Sequence variants of a nanobody designed against HypA

The surface covered by the modelled nanobody comprised the start of the target's N-terminal helix, one face of a second helix, and a neighbouring strand with nearby loops. The target was the hydrogenase maturation nickel metallochaperone HypA from a Rhodospirillaceae bacterium. All structures and all effects of mutation were predicted computationally, and none was measured.

Target sequence: MHEVSLCESILKILEKKAQEDGFSQVVKVQLTVGEYSGACQESMAFCFPMVAKGTLAEGAELEFQSVEGTDLRVSKLEVG

Starting nanobody (VHH) sequence: EVQLQASGGGFVQPGGSLRLSCAASGYTSSILVIGWFRQAPGKEREFVSAIGSSSGSYTYYADSVKGRFTISRDNSKNTVYLQMNSLRAEDTATYYCAPLVSAGAFYRASSYKYWGQGTQVTVSS

A model of the two together, with the target as the first chain:
Amino acid sequence: MHEVSLCESILKILEKKAQEDGFSQVVKVQLTVGEYSGACQESMAFCFPMVAKGTLAEGAELEFQSVEGTDLRVSKLEVG
Amino acid sequence: EVQLQASGGGFVQPGGSLRLSCAASGYTSSILVIGWFRQAPGKEREFVSAIGSSSGSYTYYADSVKGRFTISRDNSKNTVYLQMNSLRAEDTATYYCAPLVSAGAFYRASSYKYWGQGTQVTVSS
């Protein structure tokens, strides 16, 4: 399922940011999701918590901001 | 506002079975996941099981109930079921179903904002 690969990519972004900015836990991730990006919010809601287990993003809330187009990016973080 | 109504609880002997129901009433909304939780006296709410609200392809179980409980969905009735088999005394609790309307961690009670009344399950020897 491509949502697993997408969730893994998001996690890599969070880990890189953690190294750069010096945080060790993510509380909330806001994703900007284009309607043509191919991402499904229901599948992401299941996949991300599972991929994130044992990582800095374990238990993090995943918030969606819908937009037009194909965009898919991390637009906001809350860290702990 | 959507409301989820849990029902089907009761008294049962160890080894017995019960099927709980979670029915949506009122207006439908962007529910992502329907989660089942339980709370025994003196304890915090504990995750039991979850199912995706639209497709039903995604299910998840807490380790303590895996193999004994089955979550399912009847799309024609807009109802989620929790089949509980091989019940034990430690399954005694008030059981709740709740809608996950934002993509929080579905296994954490803090991710759910709307809680209805629960249904009591009592397993007595």

Residues were numbered sequentially along each chain, with no antibody numbering scheme applied. Each variant was built on and compared with the reference, meaning the best design up to that point. The starting design served as the first reference, although it could not be placed on HypA with confidence.

Variant 1 carried G56→D in the binder's CDR2, and its affinity in silico declined relative to the reference. Aspartate adds a negative charge and restricts a backbone that glycine leaves flexible. Neither design had a reliable position on the target, however, so no contact could account for the decline, and G56 was retained.

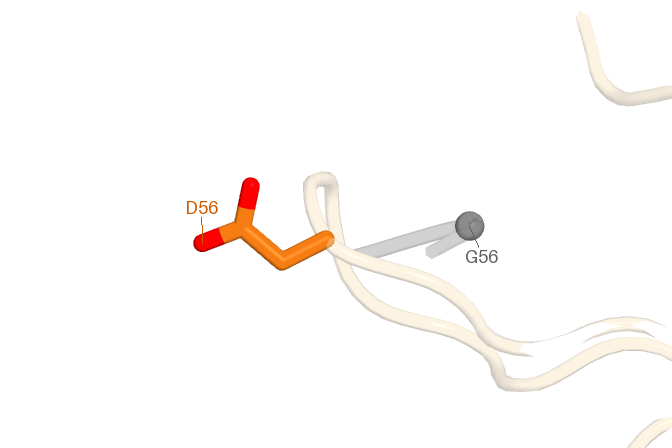
G56→D, with the old binder overlaid on the new pose and the old side chain in gray and the new in orange; target residues, blue in the close-ups, are here too distant to be drawn. These views use one predicted model apiece and draw its polar contacts as dashes; the description keeps to bonds found in a majority of the models.

Variant 2, S54→A/Y107→F, made for a worse predicted binder against HypA. Each mutation removed a hydroxyl group, one in CDR2 and the other in CDR3, while preserving the rest of the side chain. The binding mode remained uncertain, so the loss could not be traced to a particular hydrogen bond or to either mutation. The pair was discarded.

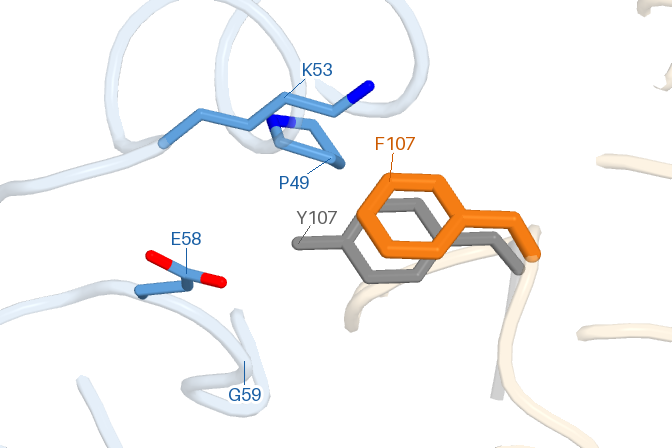
Y107→F, shown with target residues P49, K53, E58 and G59.

For variant 3, A50→W/F106→M, the binding prediction was a loss. A small CDR2 side chain became a bulky indole, and an aromatic ring in CDR3 became a flexible thioether chain. Again there was no dependable model of the complex to explain the result, and the starting design remained the reference.

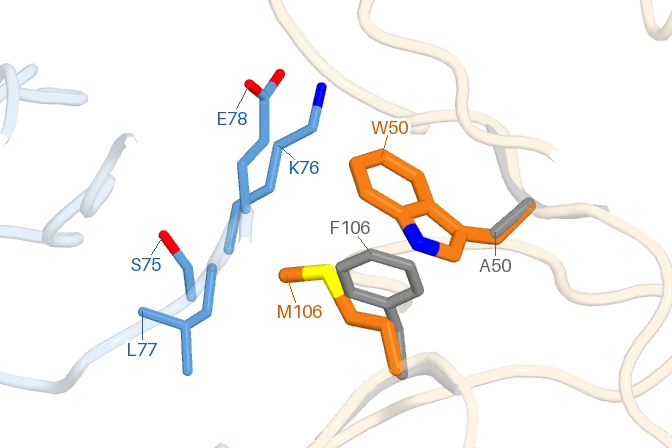
A50→W and F106→M, with the old binder overlaid on the new pose, beside target residues S75, K76, L77 and E78.

With G52→E/F106→W, in variant 4, the binder's predicted hold on the target tightened greatly. A credible pose emerged where there had been none. In CDR2, E52 lay against target F46. In CDR3, W106 rested on target F46, P49 and M50 and formed a hydrogen bond to the backbone of F46. Tryptophan plausibly suited this exposed hydrophobic helix face because it offers a broader ring system than phenylalanine, together with an NH donor. The mutations were made together, so neither could be given sole credit, and both were carried forward in the new reference.

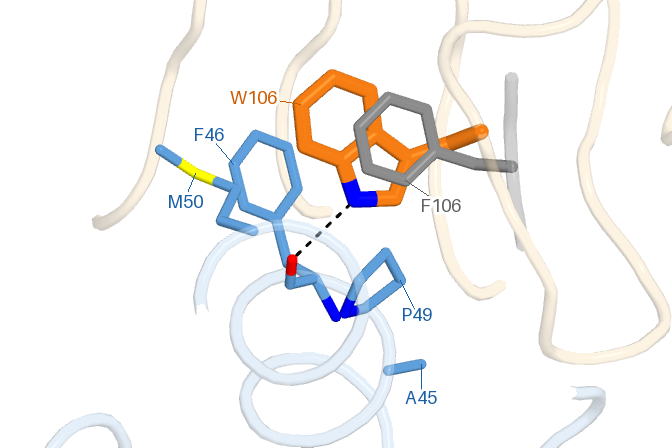
F106→W, shown with target residues A45, F46, P49 and M50.

Variant 5, A50→W alone, was assessed against this reference, and its predicted binding was judged far worse. The methyl group of binder A50 had been in contact with target F46, and with tryptophan in its place the nanobody no longer docked convincingly. The likely reason was that the space beside F46 could not take an indole without pushing the surfaces apart. A50 was kept.

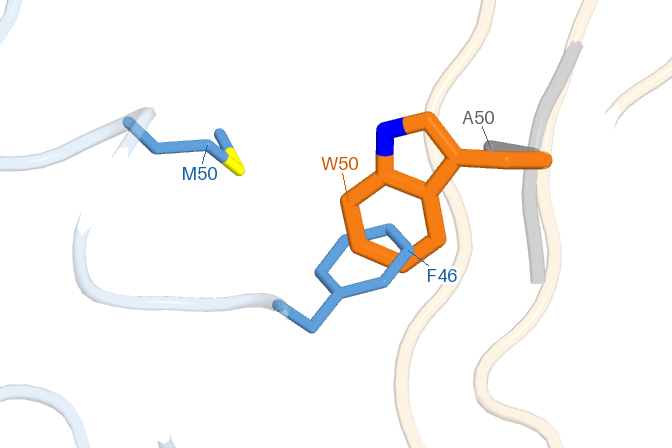
A50→W, with the variant superposed on the earlier design's pose, beside target residues F46 and M50.

Carrying L32→F/Y107→R, variant 6 formed a modelled interaction far weaker than that of the reference. L32 in CDR1 had touched target E42 and A45, while Y107 in CDR3 had lain along target P49 and K53. The variant could not be positioned reliably and was dropped. A rigid phenyl ring may have crowded the helix, or arginine may have been a poor partner for P49 and the positively charged K53, but the two effects were not separated.

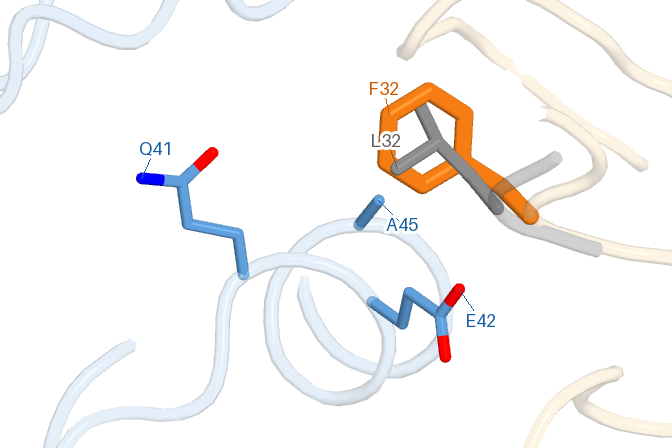
L32→F, shown with target residues Q41, E42 and A45.

Variant 7 introduced Y58→R in CDR2, and its computed affinity fell steeply relative to the reference. Y58 had formed a hydrogen bond with target E3 while nestling against target S43, F46 and C47. Arginine could in principle pair with E3, yet the variant had no well-defined binding mode. This suggested that a complementary charge could not replace the fit of the aromatic ring, and Y58 stayed.

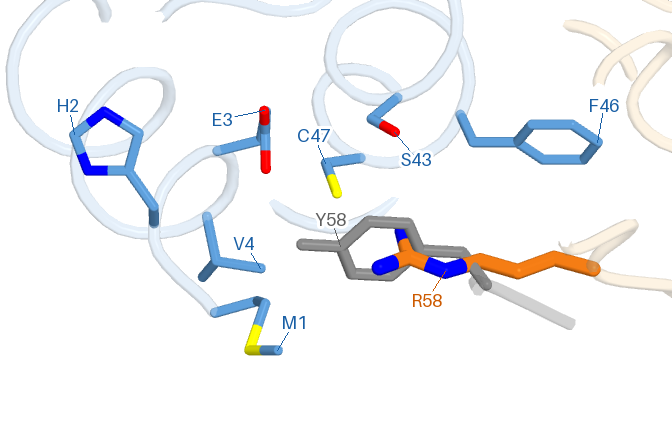
Y58→R, shown with target residues M1 to V4, S43, F46 and C47.

Against HypA, S54→T/Y107→D made variant 8 a much worse binder in the prediction. In the reference, binder S54 had abutted target E42, and Y107 had covered target P49 and K53. No trustworthy pose survived the mutations, and neither was kept. Aspartate might have been attracted to K53, but it lacks the flat surface that tyrosine presents to proline. The added methyl group of threonine could also have contributed.

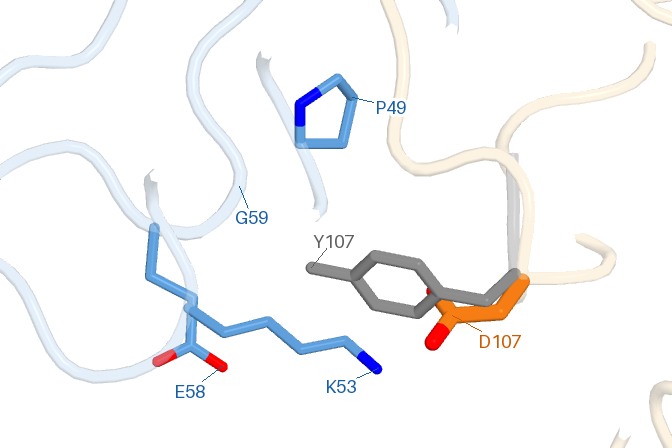
Y107→D, with the variant superposed on the earlier design's pose, beside target residues P49, K53, E58 and G59.

The computed verdict on variant 9, Y58→K, was a large loss of binding. The tyrosine's hydrogen bond to target E3 and its contacts with S43, F46 and C47 gave way to an unresolved binding mode. Lysine thus behaved as arginine had, supporting the inference that a long, flexible cation was unsuited to this site despite the nearby glutamate. The reference was unchanged.

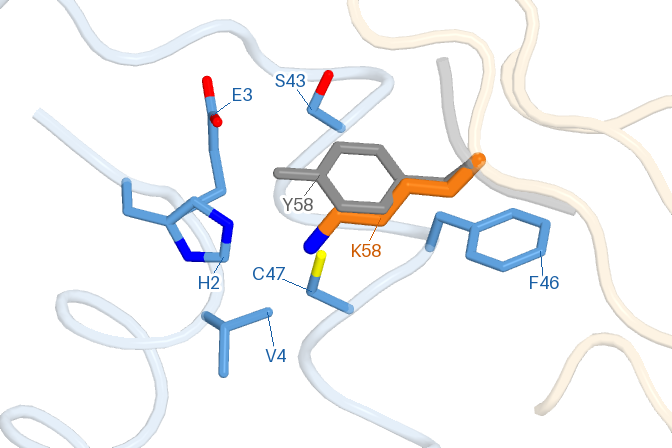
Y58→K, with the variant superposed on the earlier design's pose, beside target residues H2, E3, V4, S43, F46 and C47.

With Y58→H, in variant 10, the modelled hold on the target loosened. The nanobody still docked, and H58 maintained contact with target F46 and C47, but the hydrogen bond to E3 and the contact with S43 were gone. The penalty was smaller than for arginine or lysine. An aromatic ring therefore appeared to preserve the pose, while the longer reach and hydroxyl group of tyrosine probably supplied the rest. Tyrosine was again retained.

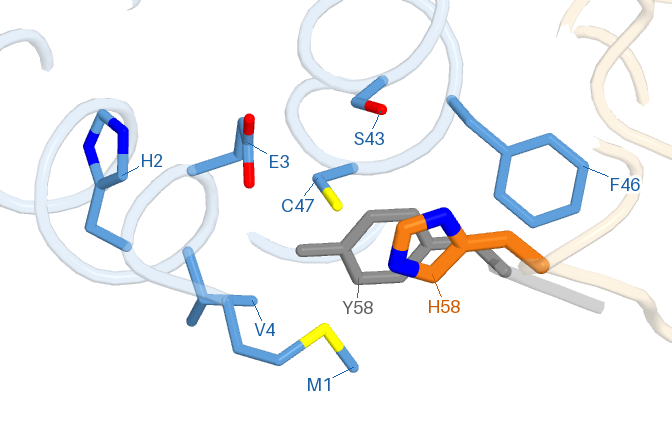
Y58→H, shown with target residues M1 to V4, S43, F46 and C47.

Variant 11, I31→Y/Y58→K, was compared with the reference and predicted to bind far less well. I31 in CDR1 had only grazed target E42, whereas Y58 had linked target E3 to the helix bearing F46. The variant lacked a reliable pose and was set aside. Because Y58→K had produced a similar result alone, little could be learned about tyrosine at position 31, except that it did not compensate.

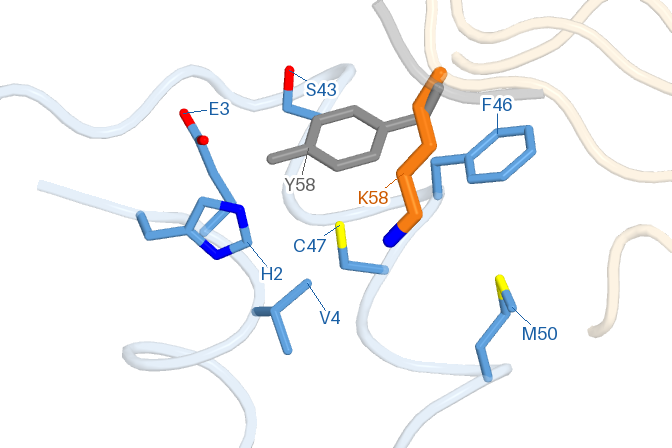
Y58→K in variant 11, superposed on the earlier design's pose, beside target residues including E3, S43, F46, C47 and M50.

Carrying G104→Y in CDR3, variant 12 was predicted to interact with the target more strongly than the reference did. G104 had made only glancing contact with target A45, P49 and A60. Y104 instead lay against E61 on the target strand and formed a hydrogen bond with it. The gain probably came from placing a large side chain with a polar tip where there had been none, extending the interface along the strand. This variant became the reference.

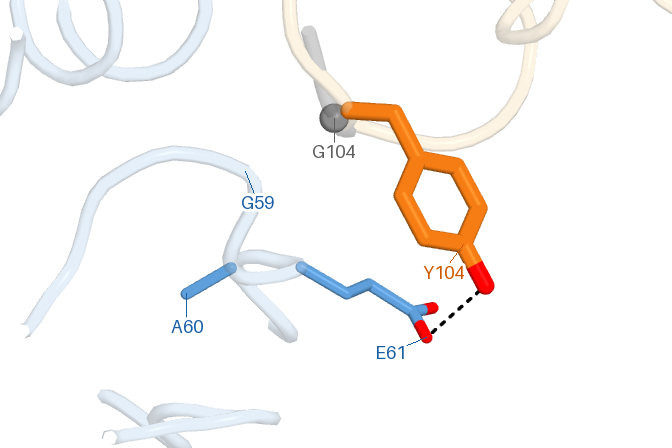
G104→Y, shown with target residues G59, A60 and E61.

Variant 13 added S102→R, also in CDR3, and its affinity in silico improved over the reference. The short serine had scarcely reached target E61, whereas arginine formed a salt bridge with it. Length and positive charge seemed to suit this position, where, unlike at position 58, no aromatic packing had to be surrendered to bring a cation near a glutamate. R102 was carried forward in the new reference.

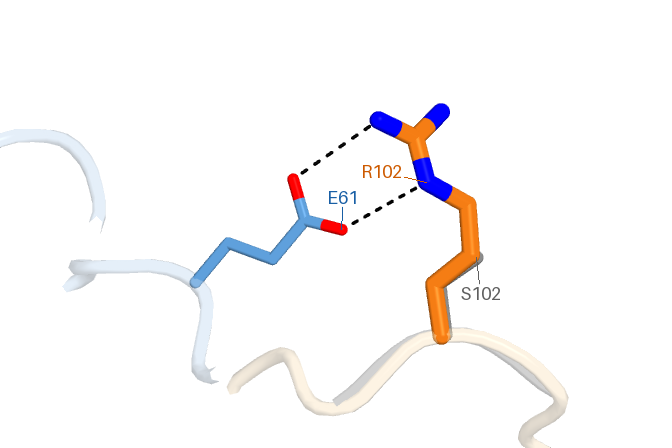
S102→R, shown with target residue E61.

Variant 14, V33→I in CDR1, made for a binder of essentially unchanged predicted strength. V33 had touched target F46, and the larger isoleucine reached A45 as well. At the same time, binder A50 lost its contact with F46. The extra carbon thus appeared to redistribute the packing around the helix without adding to it, and valine was kept.

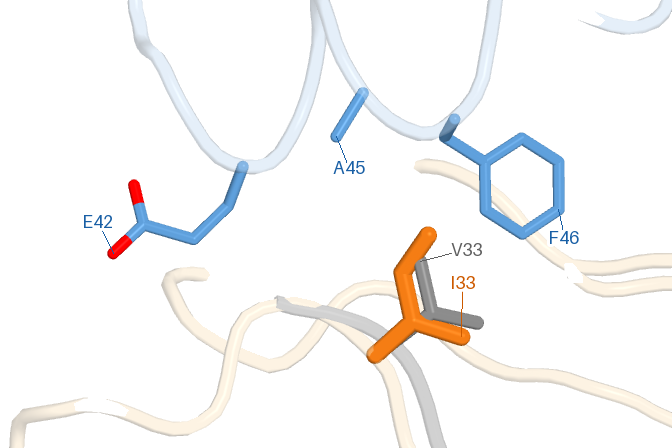
V33→I, shown with target residues E42, A45 and F46.

For variant 15, E52→S/R102→S, the prediction was a large loss of binding. E52 had been in contact with target E42, S43 and F46, despite bringing its negative charge close to that of E42. S52 formed a hydrogen bond with E42 but no longer reached S43 or F46. Binder S54 and S55 also gained hydrogen bonds to E42, while S54 lost its packing against that residue and L32 drew away from both E42 and A45. In CDR3, the return to serine removed the salt bridge with target E61.

That reversion undid an earlier gain and probably explained part of the decline. The size of the loss hinted that the packing of E52 mattered too, although E52→S was not tested alone. Relief of the charge repulsion and the new hydrogen bonds did not make up the difference, and the reference stood.

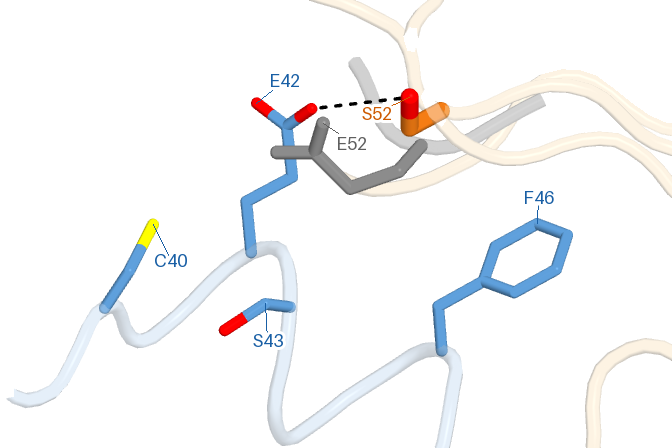
E52→S, shown with target residues C40, E42, S43 and F46.

With S54→P/Y58→R, in variant 16, the expected hold on the target loosened sharply. In the reference, S54 had rested against target E42, and Y58 had formed hydrogen bonds with E3 and the backbone of M1 while contacting S43, F46 and C47. The variant could not be docked with confidence and was rejected. Y58→R had already been highly unfavorable alone, so any further cost of constraining CDR2 with proline could not be distinguished.

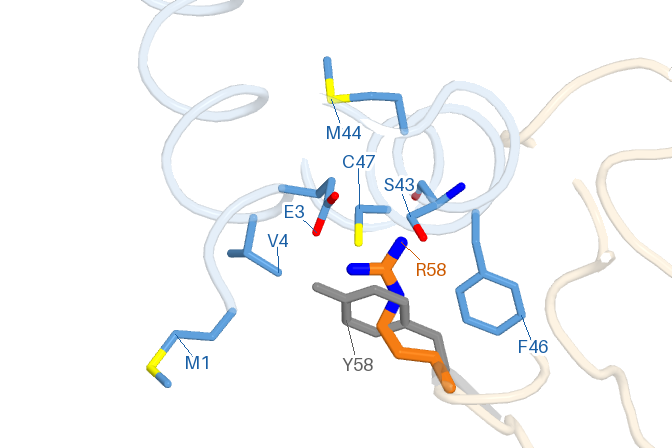
Y58→R in variant 16, superposed on the earlier design's pose, beside target residues including M1, E3, S43, F46 and C47.

The best design overall was variant 13, which differed from the start by G52→E/S102→R/G104→Y/F106→W. It was predicted to bind far better than the starting nanobody, and its interface was modelled with moderate confidence.

Final nanobody sequence: EVQLQASGGGFVQPGGSLRLSCAASGYTSSILVIGWFRQAPGKEREFVSAIESSSGSYTYYADSVKGRFTISRDNSKNTVYLQMNSLRAEDTATYYCAPLVRAYAWYRASSYKYWGQGTQVTVSS

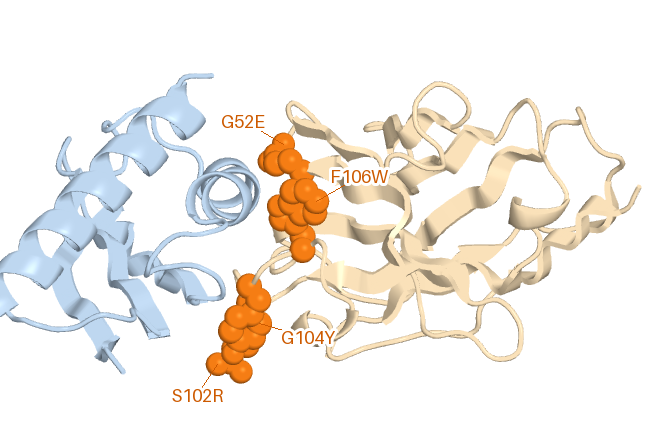
The whole final complex, with the target in pale blue, the binder in pale orange and the side chains that differ from the start as orange spheres.

Taken together, the predictions favored a binder that enclosed target F46 and covered the adjoining P49 and M50 with aromatic side chains. Binder Y58, W106, Y107 and framework Y60 provided that cover, with Y58 also bonding to the target's N-terminal segment and W106 to the helix backbone. Beside them, the preferred design had a small residue at position 50, valine or isoleucine at 33, leucine at 32, and a glutamate at 52 that reached F46. Along the target strand, the predictions favored long hydrogen-bond donors facing E61, namely arginine at 102 and tyrosine at 104. A backbone hydrogen bond between binder A103 and target L62 and a salt bridge between binder R108 and target E58 completed this edge, although neither was probed by mutation.

The predictions disfavored bulk at position 50 and every replacement tried for Y58, especially the flexible cations. Variants altering S54 or Y107 also fared poorly, though always in combination with another mutation. In general, added charge or hydrogen bonding was favored where it extended the interface from a lightly engaged position, and disfavored where existing packing was lost along the way.